User: The target is the AraC family ligand binding domain-containing protein from Pseudomonas aeruginosa.

Target sequence: MKRSVQTSAWPLPNQGVRFITPPRLRRALARHPLGQACYPLALGYYPEAHGHHMQRRAPDDHLLIYCRAGRGWLECADERVEVGGGDLLVLPKGLEHAYGADPQRPWSIYWGPARCAAPTSPPRSRAS

Starting binder sequence: MNYYKRLLEVIEEAERVKREIKEALIVRFPPEEREIGEKIMEALRNFGDPKRLPKYLKELEEQQ

In silico complex, binder last:
């Protein structure tokens, strides 16, 4: 199947956990009033994820990454931003990006790609 | 028509949009609110875990 969950392609780190939402549940959630708004395709926790990195050119999902501890980076639109504990990354569908762990203090993260009816954010500055 | 000005305007708008998109990509929780980030991820997990979902849906419906 070509629409596998990209974010789960990284090898599962030692002490990491990862869960893929079953296809039958995804279909049921897509029809449920609350699940239509947002439901996960997978969820994972990667503690101290040495060497972790990913590039997504045309992501087919929204991705949430919560950095619980340690450090990482996000690259988007030719800019690199540092990520640390307490940071929640919200990476919308369609927006090319890359992210990864700091080599000296690699992040411990929860991550979850999701499909959502609403959020997005093609933000569009209205004005201006 | 001064198309050079127009060119500068479109470049400036593109840079502005890039900045806004970047700022919208990260929610930074201060130390006293870091539990909120974990709770958001837990809420997302509750929808994807068949063992948790029935109870979670019931709880959400009762909050209405």
């Amino acid at each position: 199947m070509k629409r596998s969950v990209q974010t789960s392609a990284w090898p599962l780190p030692n002490q990491g956990v990862r869960f893929i939402t079953p296809p039958r549940l995804r279909r049921a959630l897509a029809r449920h009033p609350l699940g239509q708004a947002c439901y996960p395709l997978a969820l994972g926790y990667y503690p101290e994820a040495h060497g972790h990195h990913m590039q997504r050119r045309a992501p087919d999902d929204h991705l949430l990454i919560y950095c619980r501890a340690g450090r990482g980076w996000l690259e988007c639109a030719d800019e690199r931003v540092e990520v640390g504990g307490g940071d929640l990354l919200v990476l919308p569908k369609g927006l090319e990006h890359a992210y990864g762990a700091d080599p000296q203090r690699p992040w411990s993260i929860y991550w979850g790609p999701a499909r959502c009816a609403a959020p997005t954010s093609p933000p569009r500055s209205r004005a201006s | 028509m001064n198309y050079y000005k127009r060119l500068l305007e479109v470049i400036e708008e593109a840079e502005r949009v890039k900045r806004e998109i970047k700022e919208a990509l990260i929610v930074r929780f201060p130390p006293e609110e870091r539990e909120i980030g974990e709770k958001i991820m837990e809420a997302l997990r509750n929808f994807g875990d068949p063992k948790r979902l029935p109870k979670y849906l019931k709880e959400l419906e009762e909050q209405q």

Every structure and binding effect discussed here is predicted by computation, not measured.

What happens when the binder takes p.Lys22Phe and p.Leu44Val?

Reply: The pair is predicted to be very damaging, with no reliable placement on the target, so the start remains the running best. Binder Lys22 forms a salt bridge with target Glu79, which phenylalanine cannot do. Binder Leu44 rests on target Pro40, Leu43 and Gly112, where the shorter valine may leave a gap.

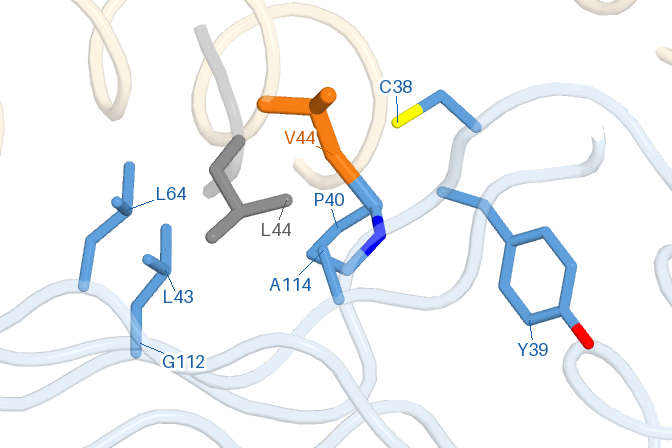
The p.Leu44Val site, with the old side chain gray, the new one orange and target residues, including Pro40, Leu43 and Gly112, blue. Dashes in these pictures mark polar contacts in a single prediction; the discussion ignores those that don't recur across predictions.

User: What about p.Lys18Met with p.Arg28Lys?

Reply: This design ranks far lower, and its binding geometry is uncertain. Binder Lys18 touches target Ala77, while binder Arg28 pairs with target Asp87 and hydrogen-bonds to the target's Glu82 backbone. Lysine keeps arginine's charge but may not span both partners.

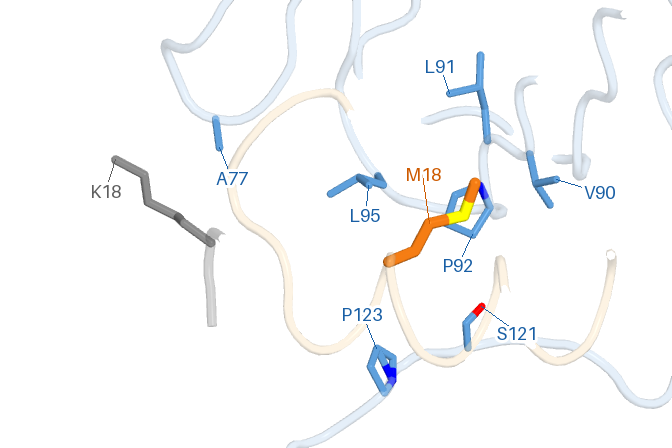
The p.Lys18Met substitution overlaid on the earlier pose, near target Ala77 and Pro92.

User: How do p.Glu20Ile, p.Arg28Leu and p.Arg45Leu fare?

Reply: They are predicted to impair binding severely, and no dependable complex emerges. Leucine cannot reproduce binder Arg28's salt bridge to target Asp87, a plausible cause. However, binder Arg45, which lies against target Leu43, also changes, as does binder Glu20, which has no lasting contact.

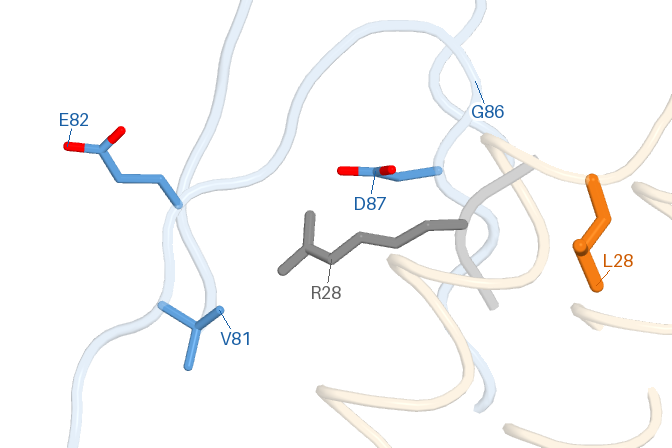
The p.Arg28Leu substitution overlaid on the earlier pose, beside target Glu82 and Asp87.

User: And p.Gly37Val, p.Met41Arg and p.Leu57Asn?

Reply: By the model, this design is much less likely to bind and has no clear placement. Binder Met41 nestles against target Leu64, Tyr66, Tyr110 and Trp111, where arginine would probably bury a charge. Valine at 37 could crowd target Tyr66, and asparagine replaces a leucine that meets target His32.

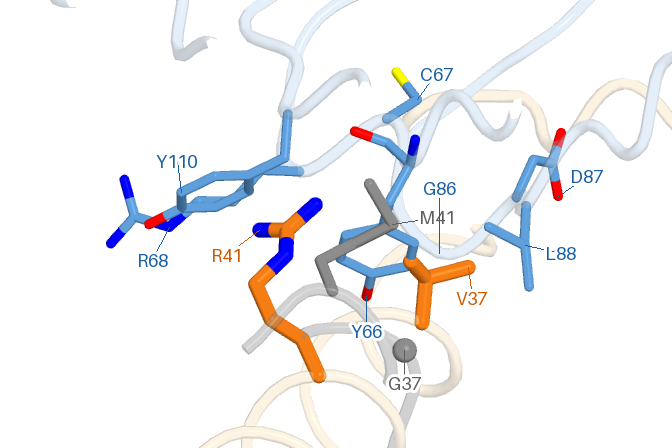
The p.Met41Arg and p.Gly37Val substitutions overlaid on the earlier pose, near target Tyr66 and Tyr110.

User: What comes of p.Phe47Val, p.Pro54Glu and p.Leu57Lys?

Reply: They are predicted to boost binding greatly, and all three enter the running best. Binder Phe47 contacts target Leu29, Leu34, Gly35 and Pro40, whereas the smaller valine sits on target Leu34 and Tyr39. Binder Glu54 adds a hydrogen bond to target His32, and position 57 moves from that histidine to target Pro33 and Leu34.

Binder Tyr4 and Leu7 also gain packing around target Cys38, although binder Leu25 loses target Cys76 and binder Pro50 loses target Pro22. The helices may settle more snugly, but no single substitution can take the credit.

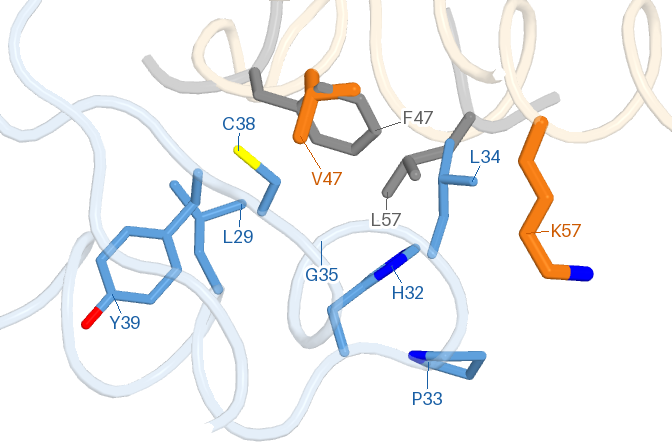
The p.Phe47Val and p.Leu57Lys sites with target His32, Pro33, Leu34 and Tyr39.

User: What do p.Pro30Ser and p.Pro31Glu do?

Reply: They are predicted to diminish binding sharply, leaving the complex unresolved. Neither binder proline steadily touches the target, so contacts do not explain this. Their rigidity may hold the loop between the binder's strand and second helix in shape.

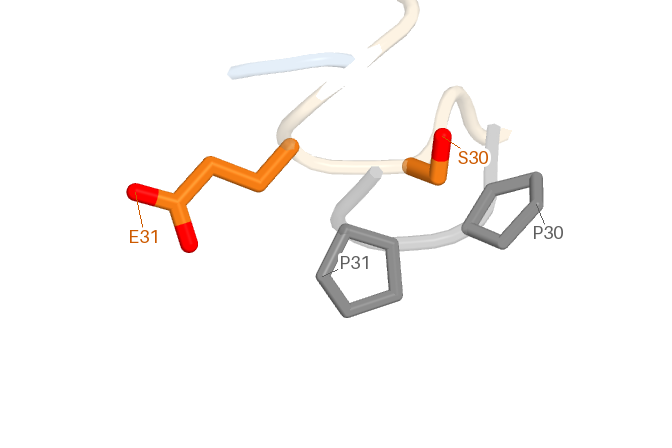
The p.Pro30Ser and p.Pro31Glu sites, with no target residue close enough to draw.

User: How about p.Met41Ile with p.Glu54Ser?

Reply: That design ranks lower than the running best. Binder Ile41 retains target Leu64, Tyr66 and Tyr110 but trades Trp111 for Leu88, and binder Ser54 loses the hydrogen bond to target His32. Either the branched shape or the missing bond could be responsible.

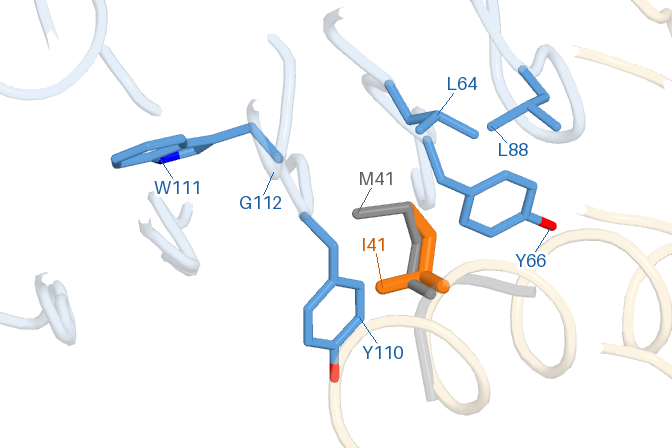
The p.Met41Ile site among target Leu64, Tyr66, Leu88 and Trp111.

User: What follows from p.Leu25Tyr and p.Val47Tyr?

Reply: Together they are predicted to be highly damaging. Binder residue 25 keeps its backbone hydrogen bond to target Val90, but its packing shifts there from target Leu74, Pro92 and Leu95. Binder Tyr47 gives up target Leu34 and Tyr39 and only grazes target Leu25. Binder Tyr4 loses contacts too, suggesting that the added bulk unseats the first helix.

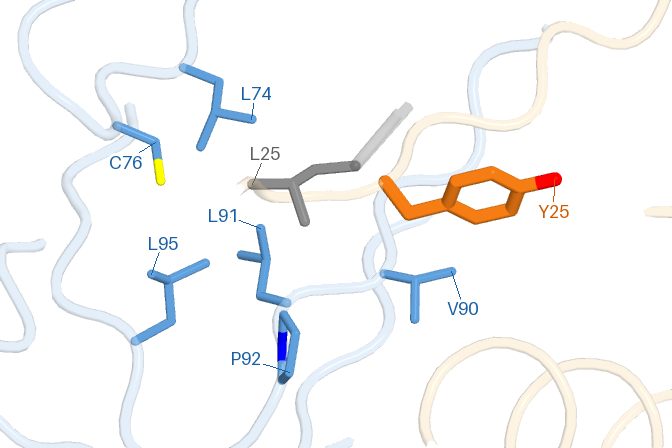
The p.Leu25Tyr site with target Leu74, Val90, Pro92 and Leu95.

User: And p.Glu38Ser, p.Pro50Ile and p.Glu54Thr?

Reply: These are predicted to impair binding. Serine forfeits binder Glu38's salt bridge to target Arg68, binder Thr54 merely brushes target His32, and binder Tyr4 loses target Ala37 and Cys38. Binder Ile50 extends its packing from target Leu25 to Ala28 and Leu29, apparently too little to compensate.

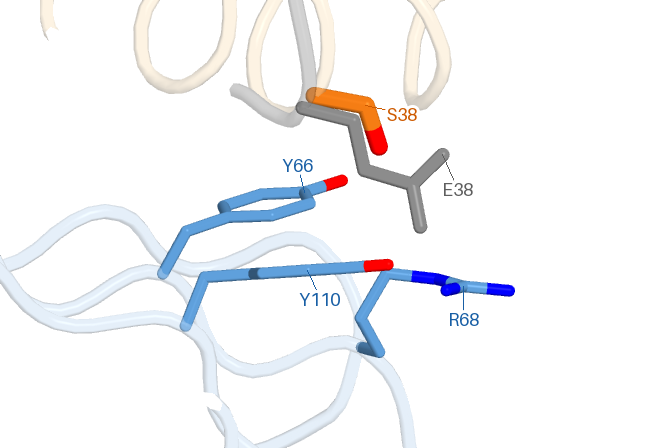
The p.Glu38Ser site facing target Tyr66, Arg68 and Tyr110.

User: How does p.Tyr4Phe do alongside p.Arg28Lys?

Reply: The design ranks far lower and cannot be placed with confidence. Phenylalanine lacks the hydroxyl with which binder Tyr4 can bond to the target backbone at Leu34 and Cys38. Lysine again replaces binder Arg28 opposite target Glu82 and Asp87, which makes it a suspect, though neither change is isolated.

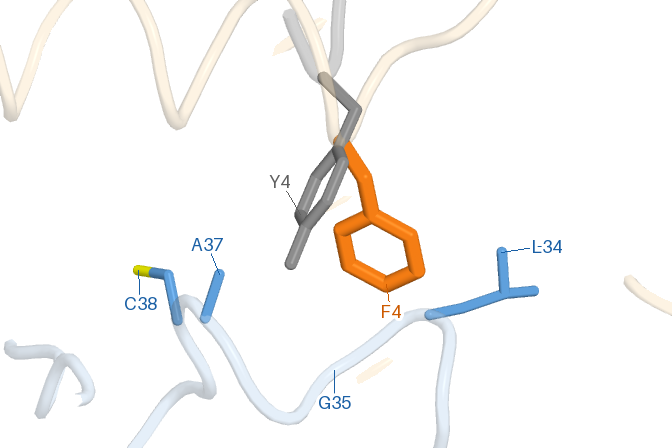
The p.Tyr4Phe site beside target Leu34, Ala37 and Cys38.

User: What about p.Arg34Lys, p.Leu44Phe and p.Leu53Pro?

Reply: Binding is much less likely, by the model, with no settled arrangement. Lysine may miss binder Arg34's hydrogen bond to the backbone of target Gly85. Phenylalanine may overfill binder Leu44's niche around target Pro40, Leu43 and Ala114, and proline could distort the third helix where binder Leu53 meets target His32.

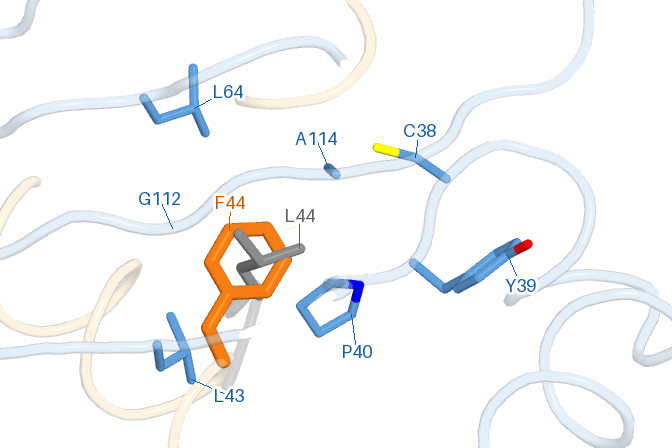
The p.Leu44Phe site among target Tyr39, Pro40, Leu43 and Ala114.

User: What is the effect of p.Phe29Tyr, p.Met41Leu and p.Leu44Val?

Reply: They are predicted to diminish binding greatly, yielding no trustworthy complex. Tyrosine adds a polar group where binder Phe29 leans on target Leu88. The other substitutions reshape binder side chains fitted against target Tyr110 and Leu43, so hydrophobic character alone may not be enough here.

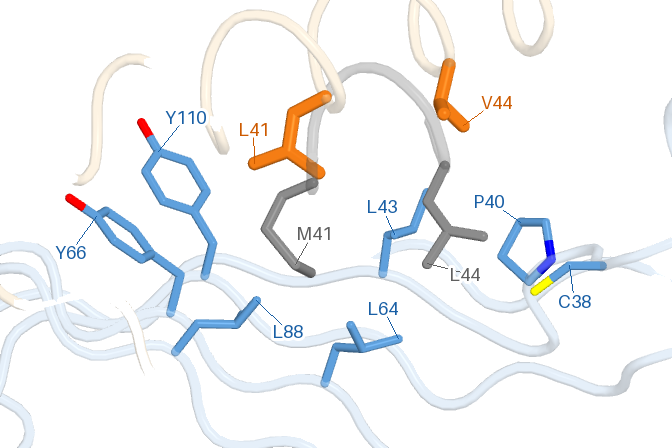
The p.Leu44Val and p.Met41Leu substitutions overlaid on the earlier pose, near target Leu43, Leu64 and Tyr110.

User: And p.Leu8Phe, p.Val17Glu and p.Glu20Leu?

Reply: This combination ranks far lower. Binder Phe8 touches target Ala37 and Cys38 just as leucine does, and positions 17 and 20 have no stable contact before or after, so direct contacts explain little. Binder Val47 and Asp49 gain packing, but binder Tyr4 loses its hold on target Ala37 and Cys38, hinting at a disturbed first helix.

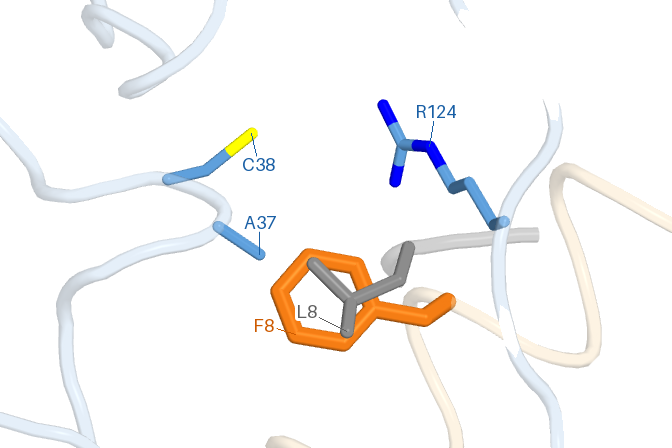
The p.Leu8Phe site next to target Ala37 and Cys38.

User: What happens with p.Tyr4Phe and p.Glu23Gly?

Reply: The pair is predicted to be strongly advantageous, and both join the running best. Binder Phe4 still lies against target Leu34, Ala37 and Cys38, without tyrosine's hydrogen bonds. Binder residue 23 goes from skimming target Val81 to skimming target Cys76, Pro92 and Leu95. Binder Leu25 exchanges target Pro92 and Leu95 for Val90, and binder Tyr56 gains target Leu34.

Glycine may let the loop relax, though the contributions cannot be separated. Since Phe4 is compatible with a high rank here, its earlier partner p.Arg28Lys looks more suspect.

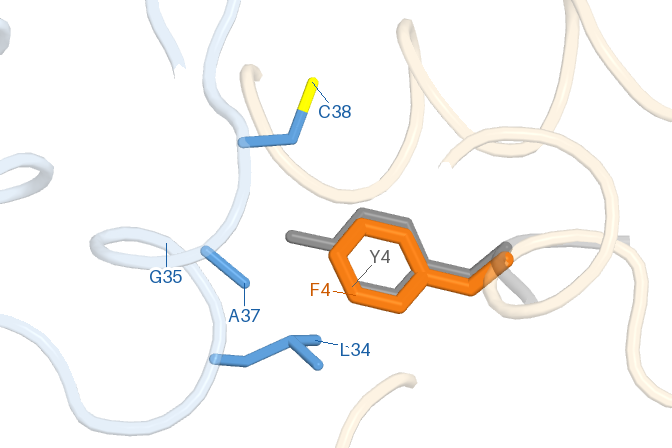
The p.Tyr4Phe site with target Leu34, Gly35, Ala37 and Cys38.

User: How do p.Phe4Trp, p.Val27Asp and p.Arg34His compare?

Reply: They are predicted to be severely damaging, and the binder's position becomes uncertain. Binder Val27 pairs backbones with target Leu88, and aspartate generally suits strands poorly. Histidine may not reach target Gly85 as arginine does, while tryptophan could be too large beside target Ala37.

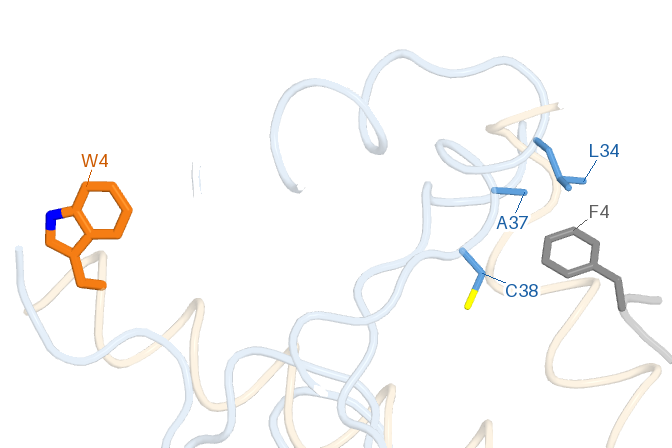
The p.Phe4Trp substitution overlaid on the earlier pose, by target Leu34, Ala37 and Cys38.

User: What about p.Leu25Ser with p.Met41Ala?

Reply: The model makes this design far less likely to bind and finds no convincing fit. Both substitutions remove hydrophobic bulk, probably weakening binder Leu25's packing with target Val90 and emptying the space binder Met41 fills beside target Leu64 and Tyr110.

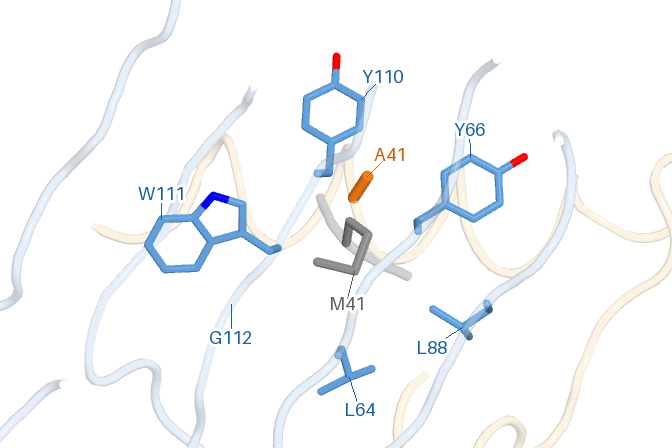
The p.Met41Ala substitution overlaid on the earlier pose, amid target Leu64, Tyr66 and Tyr110.

User: And p.Leu7Glu, p.Glu15Asp and p.Leu25Phe?

Reply: These are predicted to impair binding heavily, with no well-defined complex. Glutamate brings a charge where binder Leu7 meets target Cys38 and Leu64. Binder Glu15 now hydrogen-bonds to target His62, which the shorter aspartate may not reach, and phenylalanine could crowd target Val90.

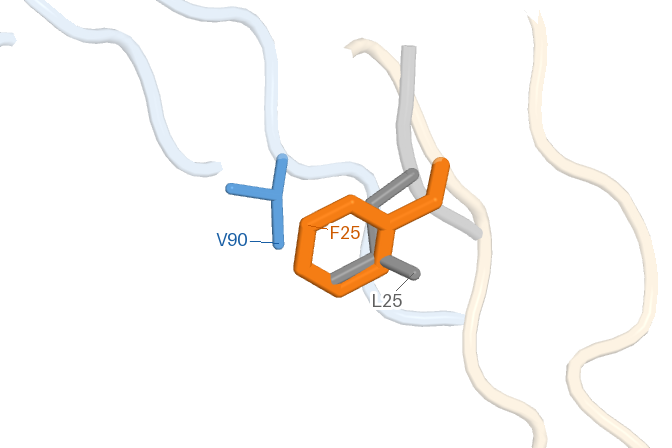
The p.Leu25Phe site against target Val90.

User: What results from p.Phe4Lys, p.Phe29Ser and p.Glu38Arg?

Reply: The design ranks far lower and lacks a reliable orientation. Replacing binder Glu38 with arginine likely turns attraction to target Arg68 into repulsion. The binder also sheds the aromatic rings that cover target Leu34 and Leu88.

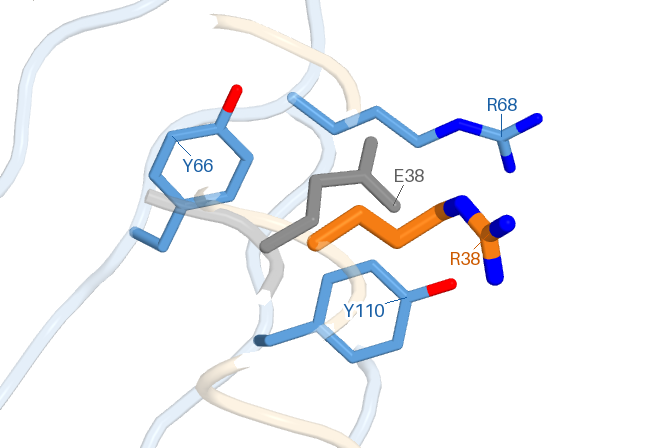
The p.Glu38Arg site opposite target Tyr66, Arg68 and Tyr110.

User: How do p.Phe4Gln and p.Ala24Lys fare?

Reply: They are predicted to diminish binding steeply. Binder Gln4 hydrogen-bonds to the backbone of target Leu34 but loses phenylalanine's packing, and binder Lys24 lacks alanine's faint contacts around target Pro92. Binder Leu7, Leu25 and Leu44 each lose some packing as well, suggesting a generally looser fit.

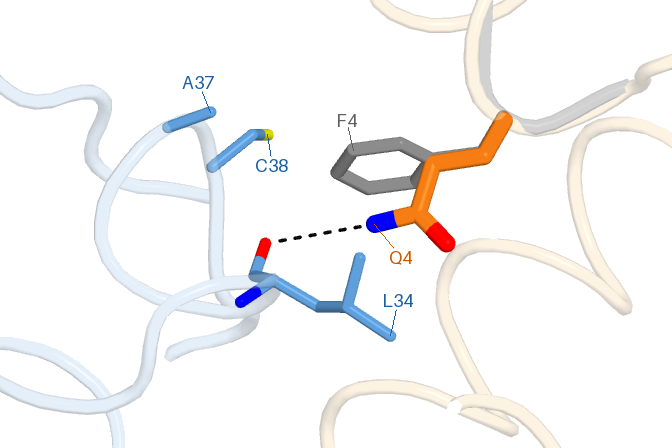
The p.Phe4Gln site near target Leu34, Ala37 and Cys38.

User: Which design is best overall?

Reply: It is the one carrying p.Tyr4Phe, p.Glu23Gly, p.Phe47Val, p.Pro54Glu and p.Leu57Lys. It ranks far higher than the start, with a confidently predicted interface.

Final binder sequence: MNYFKRLLEVIEEAERVKREIKGALIVRFPPEEREIGEKIMEALRNVGDPKRLEKYKKELEEQQ

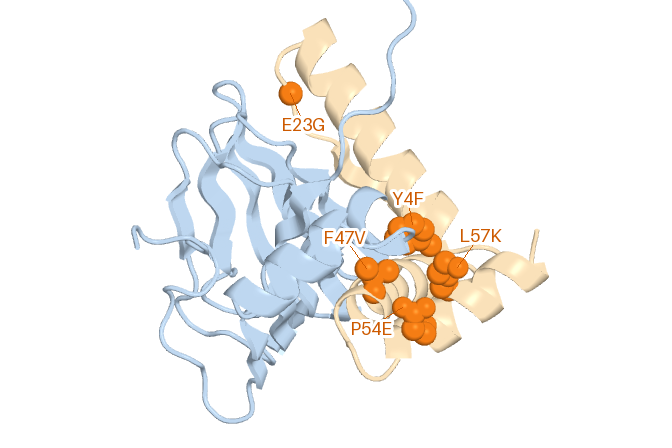
The whole final complex, with the target pale blue, the binder pale orange and side chains that differ from the start as orange spheres.

User: What does this target want from a binder?

Reply: The predictions favor a binder strand and adjoining loop, residues 25 to 29, whose backbone pairs with target Val90, Leu88 and Gly86. Around it they favor closely fitted hydrophobic side chains: binder Met41 against target Leu64, Tyr66, Tyr110 and Trp111, binder Leu44 by target Pro40 and Leu43, and binder Phe4 and Leu7 near target Cys38. The best design also has compact Val47 and flexible Gly23, and it keeps Pro30 and Pro31.

The favored polar side chains are long ones. Binder Arg28 and Glu38 form salt bridges with target Asp87 and Arg68, while binder Glu15, Arg34 and Glu54 hydrogen-bond to target His62, Gly85 and His32, respectively.

Because the substitutions come in groups, each preference is an inference. Taken together, the predictions argue against disturbing those salt bridges, putting charge into hydrophobic contacts, resizing or reshaping binder residues 25, 41 and 44, and introducing residues that disrupt the strand or helices.